# A minibinder against a phage gp6-like head-tail connector protein

The target was a phage gp6-like head-tail connector protein, or possibly one domain of it: MTLELEKLITEIRQDYQIPPYFQDTGLMRYLEEGKARLDFLNPGQSLDDDYTFRMLLKNYVYYAYHHKVNEWEDNYKALILSWQMGSEVKTHADA

The starting design was a three-helix minibinder of 88 residues: NKKDRRFEILYRQLRKLVKALVKKKKTEESKKEKKELRKILNKLIRKYRTAIKDAIKNIKDKKKRTAVVQELKVRMRRVKALKKELDQ

Predicted complex (target, then binder):
Amino acid sequence: MTLELEKLITEIRQDYQIPPYFQDTGLMRYLEEGKARLDFLNPGQSLDDDYTFRMLLKNYVYYAYHHKVNEWEDNYKALILSWQMGSEVKTHADA
Amino acid sequence: NKKDRRFEILYRQLRKLVKALVKKKKTEESKKEKKELRKILNKLIRKYRTAIKDAIKNIKDKKKRTAVVQELKVRMRRVKALKKELDQ
């Protein structure tokens, strides 16, 4: 687990009011799952440099905490596509 | 390969959405979904047009410039074909 993901746990607890009895290991598992999914969809993005990536990941964990990941995918479909499109065009400019 | 893989993932997602909407009965709901997807496809086409203009203006090496522009045009043509399929 990275120090960066541990910092996101603190943000998630504050932003979404996650009670202390739900353990960090559970949130970390959701973070790792969400990051793997988003890395697959848009490879090569950095959480430090990409606010949209960071926001999508934090929202994924919130939805996963409520067992509603299907709703996350539907609700953020357009934003995920827009995020992928921005990266796609930018990558070719650096070639 | 990351560049080619990113486009293929994006293209597959868009194609899946287009195919699903083409099969749906024409209702007010499906018309709204098509309109929304059309906006997304148009936005991507505009981004490719801008990227092509930028490559022509900014890439100094002629061989590199030609390769980048050609690749962007091919990708834009594939997205335009999805838009035509959606509009049938």

The site lay mainly along the target's helical stretch from Leu81 to His92, with a neighbouring patch around Asn42 and Pro43. All structures and changes in binding were predicted by computation, and none was checked by measurement. Each design was made from the best one so far, the working design, and compared with it.

## Helix 1 and its polar contacts

The first design combined Lys3Phe and Gln13Ile. Lys3 had rested against the target's Thr91, while Gln13 touched Leu81 and hydrogen-bonded to Gln84. The result was predicted to be a far looser binder, with no reliable placement on the target. Isoleucine cannot make that hydrogen bond, but either edit could have been responsible.

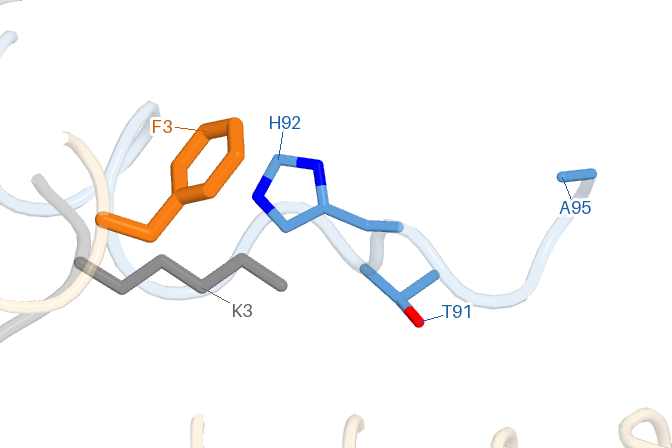
Lys3Phe near Thr91, His92 and Ala95, with the old side chain gray, the new one orange and target residues blue. Dashes in these pictures mark polar contacts in a single prediction; the text counts only contacts that most of the models share.

Arg6Thr replaced an arginine that hydrogen-bonded to the target's Asn42, Thr91 and Pro43 backbone and lay against Ser87 and Glu88. The modelled hold on the target was much weaker, and no dependable complex emerged. Threonine was probably too short to bridge the target's loop and helix.

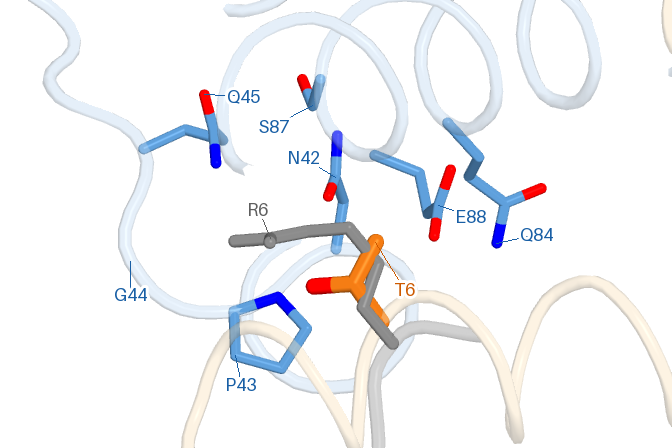
Arg6Thr among the target's Asn42, Pro43, Gln45, Ser87 and Glu88.

Gln13Asp changed the residue that met the target's Leu81 and Gln84. Predicted affinity fell sharply, and the binder's position became uncertain. Aspartate cannot donate a hydrogen bond as an amide does, and its charge may have been costly beside a leucine.

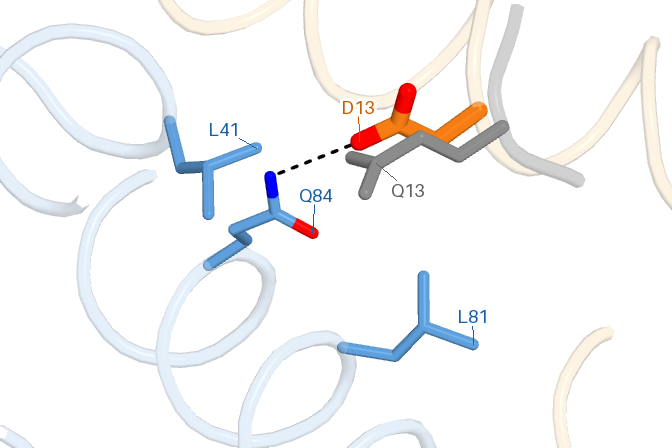
Gln13Asp with the target's Leu41, Leu81 and Gln84.

## Helix 2 opposite Glu88

Tyr48Lys replaced a ring that contacted the target's Glu88 and Val89 and hydrogen-bonded to the glutamate. The edit was predicted to benefit binding, and this became the working design. Lys48 formed a salt bridge with Glu88, and pairing the charges probably outweighed the lost packing. Helix 1 adjusted too: Lys2 reached the target's Pro43, Arg6 traded Asn42 for Gln45 and the Ser87 backbone, Lys3 left Thr91, and Leu10 left Gln84.

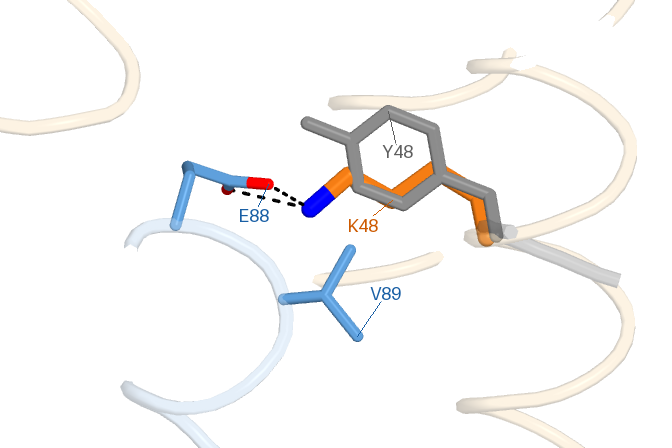
Tyr48Lys opposite the target's Glu88 and Val89.

## Helix 1 along the Pro43 loop and Gln84

Lys2Leu came with Gln13Asn, altering the residue against the target's Pro43 and the one hydrogen-bonded to Gln84. This was computed to be a tighter binder, and both edits were carried forward. Leu2 covered Pro43 and Gly44, a plausible surface for a nonpolar side chain, and Asn13 kept the bond to Gln84. Lys3 also regained Thr91, and Arg75 hydrogen-bonded to the target's His92. Neither edit could be credited separately, though asparagine's acceptability suggested that aspartate's problem had been charge or hydrogen bonding rather than length.

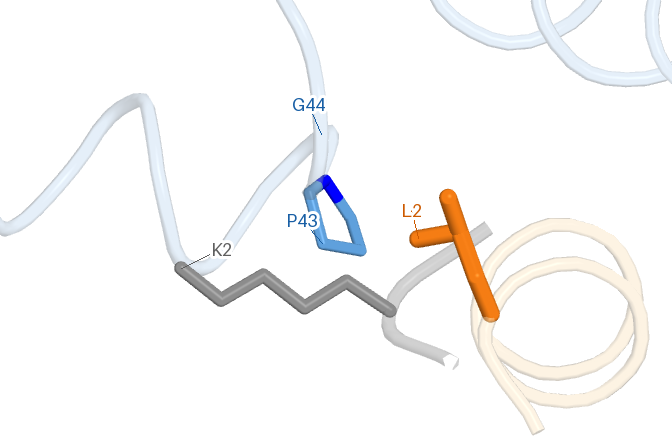
Lys2Leu beside the target's Pro43 and Gly44.

Arg6Lys was paired with Val18Ala. Arg6 now hydrogen-bonded to the target's Gln45, Thr91 and loop backbone, while Val18 had no lasting target contact. The predicted hold was stronger, and both edits joined the working design. Lys6 hydrogen-bonded to Asn42, Gln45, Ser87 and the Pro43 backbone and lay against Thr91, apparently retaining the reach and charge that threonine lacked. Lys48 replaced Arg75 as hydrogen-bond partner to the target's His92, Ala51 met that same histidine, and Val68 reached Ala95. Ala18 stayed out of contact, but an indirect contribution could not be excluded.

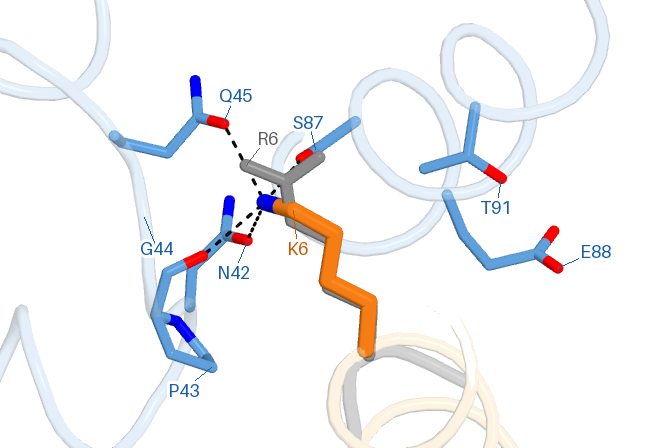
Arg6Lys among the target's Asn42, Pro43, Gln45, Ser87 and Thr91.

## Helix 3 and the margins of the interface

Val79Leu enlarged a helix 3 residue that had no persistent target contact. Computed affinity worsened. Leu79 made no contact either, but Lys43 lost the target's Met85, and Lys48 and Ala51 lost His92, which bonded to Arg75 again. The extra bulk may have shifted the binder's helices against one another.

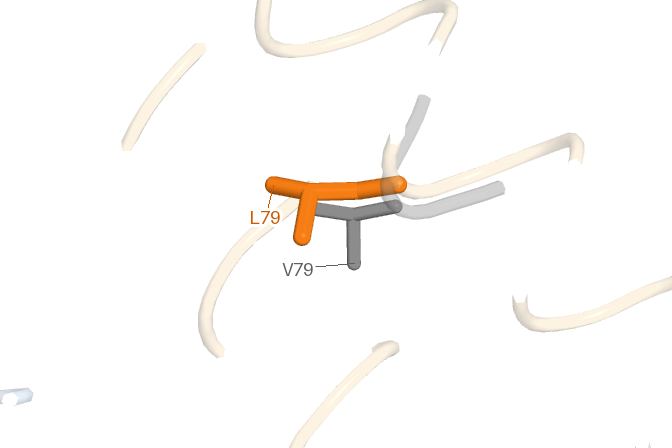
Val79Leu, with no target residue near enough to draw.

Arg5Lys and Lys48Tyr changed the residue touching the target's Pro43 and the lysine linking Glu88 and His92. Together they were predicted to be highly detrimental, leaving no credible binding arrangement. Losing the salt bridge was a likely cause, although this design could not separate the edits.

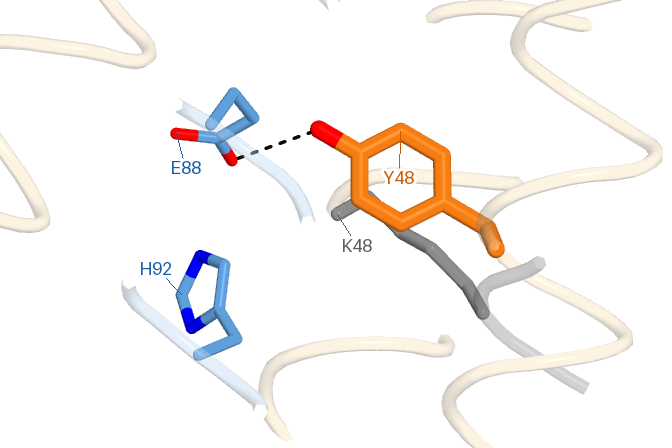
Lys48Tyr with the target's Glu88 and His92.

Leu17Thr came with Thr50Ala. Leu17 only grazed the target's Leu81, and Thr50 had no regular partner on the target. The outcome was a looser binder in the prediction. Ala50 remained out of contact, while Thr17 met the target's Lys77, Asn13 picked up Lys77 and Leu81, and Lys3 reached Ala95. These gains apparently did not offset Ala51 leaving His92 and Val68 leaving Ala95.

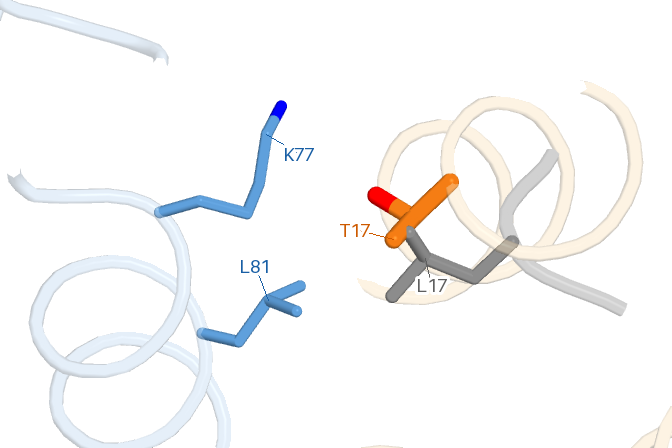
Leu17Thr near the target's Lys77 and Leu81.

## Along the target helix, from Leu81 to His92

Phe7Tyr and Leu10Glu altered the centre of the interface, where Phe7 lay against the target's Glu88 and Leu10 against Gln84, Met85 and Glu88. The modelled hold was far weaker, with no trustworthy docking position. Burying a glutamate beside Met85 and the like-charged Glu88 seemed the likelier problem, but the tyrosine was never tested separately.

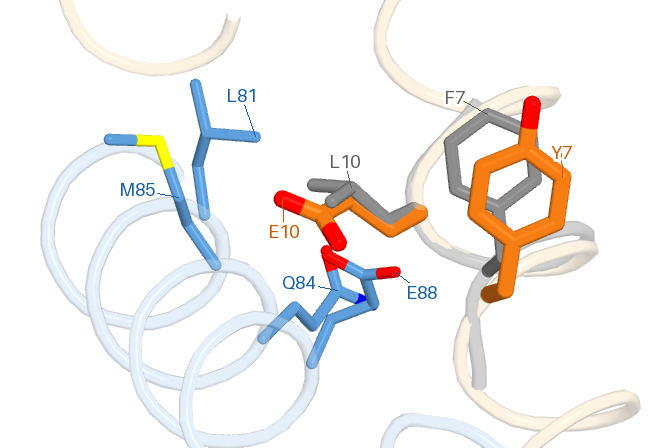
Leu10Glu and Phe7Tyr laid onto the working design's pose, with the target's Leu81, Gln84, Met85 and Glu88.

Leu17Thr was then made alone, at the leucine that brushed the target's Leu81. Predicted affinity declined. Thr17 again met Lys77, and the binder's Ala51 and Val68 again lost His92 and Ala95, so Thr50Ala was not needed for those losses. Threonine is polar and a poorer helix former than leucine, which may have changed how helix 1 sat.

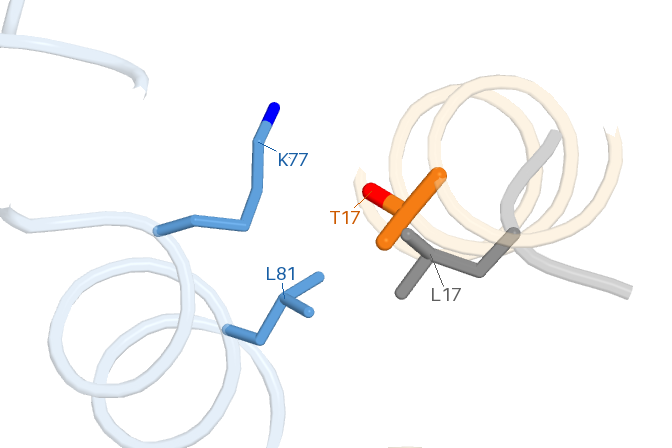
Leu17Thr alongside the target's Lys77 and Leu81.

Lys48Tyr by itself removed the lysine that engaged the target's Glu88 and His92. It was predicted to harm binding severely, and the complex could no longer be modelled with confidence. This edit was therefore enough to account for its earlier result with Arg5Lys. Tyrosine had been compatible with the starting interface, so the intervening edits had perhaps made the binder more dependent on the salt bridge.

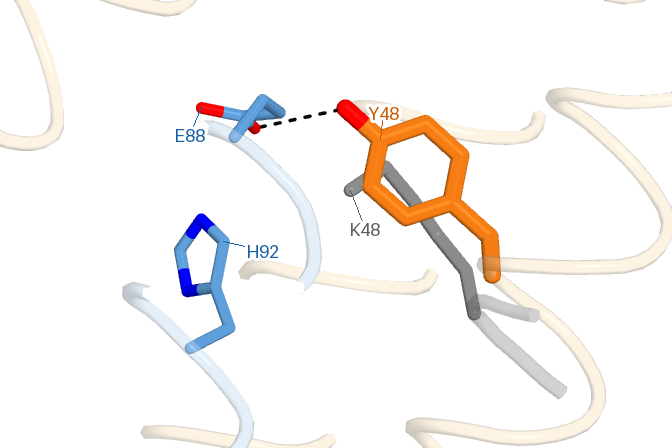
Lys48Tyr facing the target's Glu88 and His92.

Lys47Asp reversed the charge of a residue resting on the target's Val89. This gave a looser predicted binder. Asp47 still touched Val89, but the binder's Lys43 lost Met85. A short carboxylate probably suited the valine less than lysine's long aliphatic stem, and may have been unwelcome near the target's Glu88.

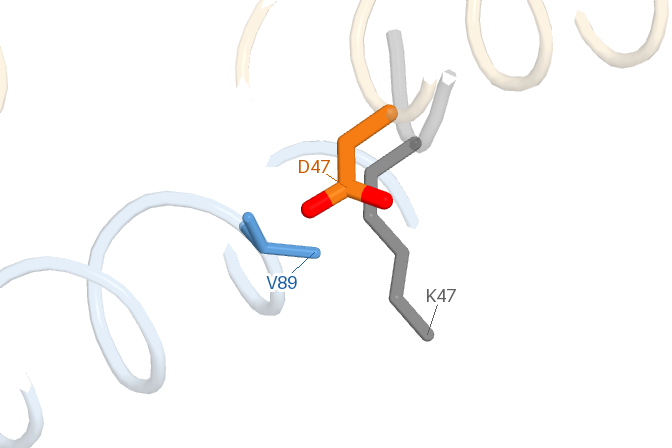
Lys47Asp beside the target's Val89.

Arg5Phe and Lys48Ser replaced the residue against the target's Pro43 and the partner of Glu88 and His92. The computed hold was much weaker, and no convincing placement was found. Serine, like tyrosine, offers a hydroxyl but no charge, which fitted a need for the salt bridge. The phenylalanine's share remained unknown.

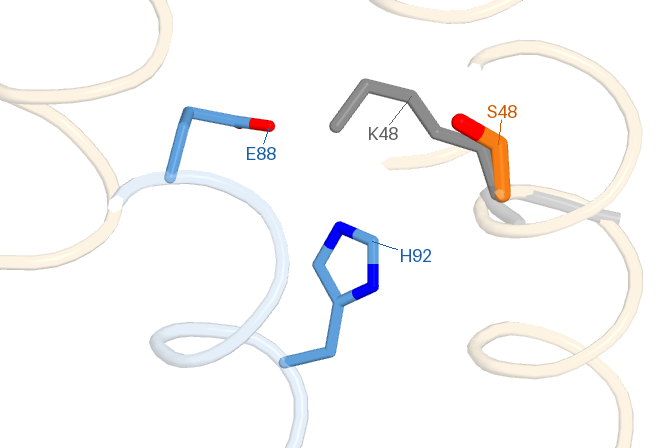
Lys48Ser laid onto the working design's pose, with the target's Glu88 and His92.

Lys6His was combined with Ile40Tyr. Lys6 tied the target's Asn42 and Gln45 to Ser87, and Ile40 sat against Leu81 and Met85. Predicted affinity dropped steeply, with no well-defined complex. Histidine is shorter than lysine and mostly neutral, while tyrosine could have crowded the nonpolar patch, so either might have been responsible.

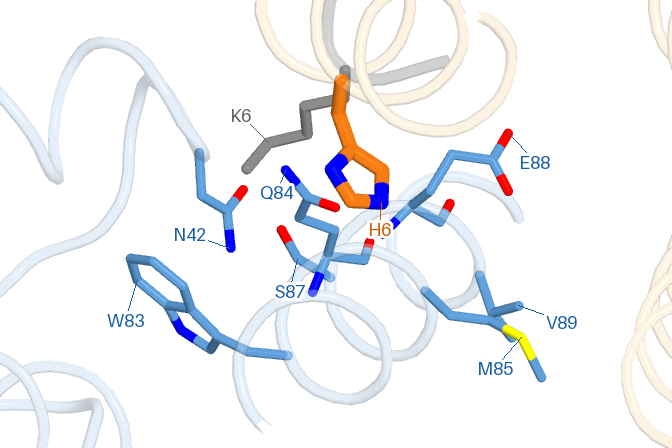
Lys6His laid onto the working design's pose, with target residues including Asn42, Gln84, Ser87 and Glu88.

## Helix 3 and the start of helix 1

Arg78Met removed a helix 3 charge that had no sustained target contact. It was predicted to be detrimental to binding. Met78 stayed clear of the target, and Arg75 engaged His92, while Ala51 lost that histidine and Val68 lost Ala95. The effect seemed indirect, and the contacts did not reveal its cause.

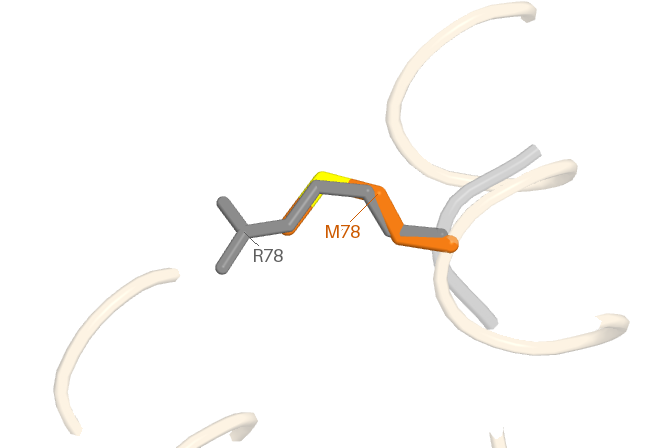
Arg78Met, with no target residue within drawing range.

Lys3Ala accompanied Lys48Tyr. Lys3 had lain along the target's Thr91 and Asp94, and Lys48 had bridged Glu88 and His92. The variant was predicted to be a far looser binder and had no reliable position on the target. Since Lys48Tyr did as much alone, this said little about the alanine.

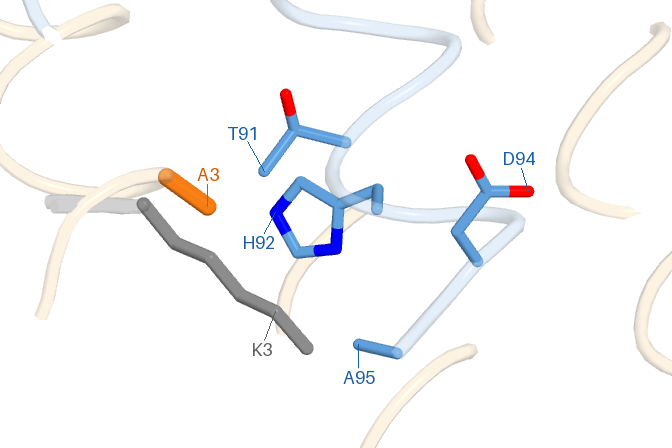
Lys3Ala near the target's Thr91, His92, Asp94 and Ala95.

Arg5Lys and Val79Leu changed the arginine against the target's Pro43 and the valine outside the interface. The modelled hold was far weaker. Lys5 only skimmed Pro43, Leu79 made no target contact, and the binder's Lys43 and Val68 lost Met85 and Ala95. Val79Leu alone had cost less, suggesting that arginine's larger surface against the proline mattered, at least in this combination.

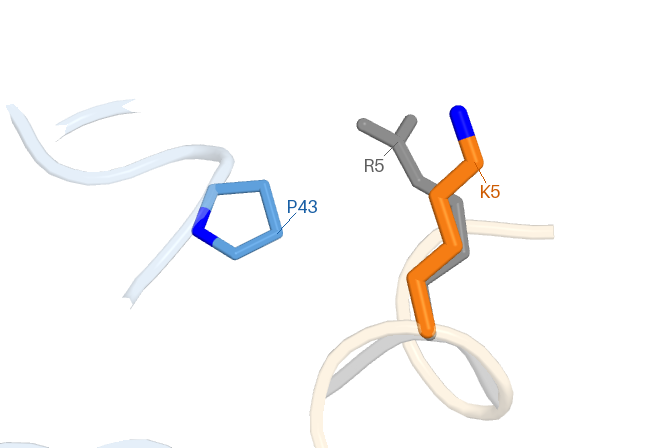
Arg5Lys beside the target's Pro43.

## The complex as a whole

The best design overall was the sixth, carrying Lys2Leu, Arg6Lys, Gln13Asn, Val18Ala and Tyr48Lys. It was predicted to bind far better than the starting design, with a confidently modelled interface.

Its sequence was: NLKDRKFEILYRNLRKLAKALVKKKKTEESKKEKKELRKILNKLIRKKRTAIKDAIKNIKDKKKRTAVVQELKVRMRRVKALKKELDQ

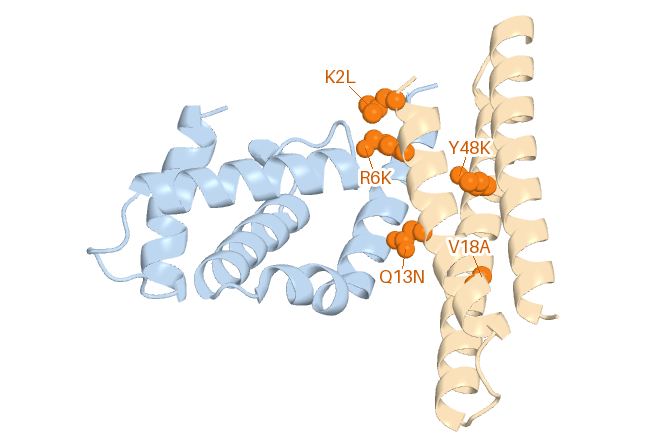
The final complex, with the target pale blue, the binder pale orange and side chains that differ from the start as orange spheres.

## What the target wants from a binder

The predictions favored positive charge around the target's Glu88, supplied by the binder's Lys48 and Arg75. The lysine, which also reached His92, was the best-supported single choice. They also favored a long, basic side chain at binder position 6, linking the target's Asn42–Gln45 loop to its helix, and a neutral amide at position 13 facing Gln84.

Nonpolar contacts filled in the rest. The binder's Leu10, Leu14, Ile40 and Leu44 covered the target's Leu81 and Met85, Phe7 lay against Glu88, and the stem of Lys47 met Val89. At the ends of the site, Leu2, Arg5 and Ile9 surrounded the target's Pro43, while Ala51, Leu72 and Val68 met His92 and Ala95. Most of these were never varied alone, so their roles were inferred from the models.

The predictions argued against an uncharged residue at binder position 48, a short one at 6, and acids at 13, 47 and probably 10. They also favored leaving Leu17, Arg78 and Val79 alone: despite little or no target contact, changing each weakened predicted binding and disturbed the contacts around the target's His92.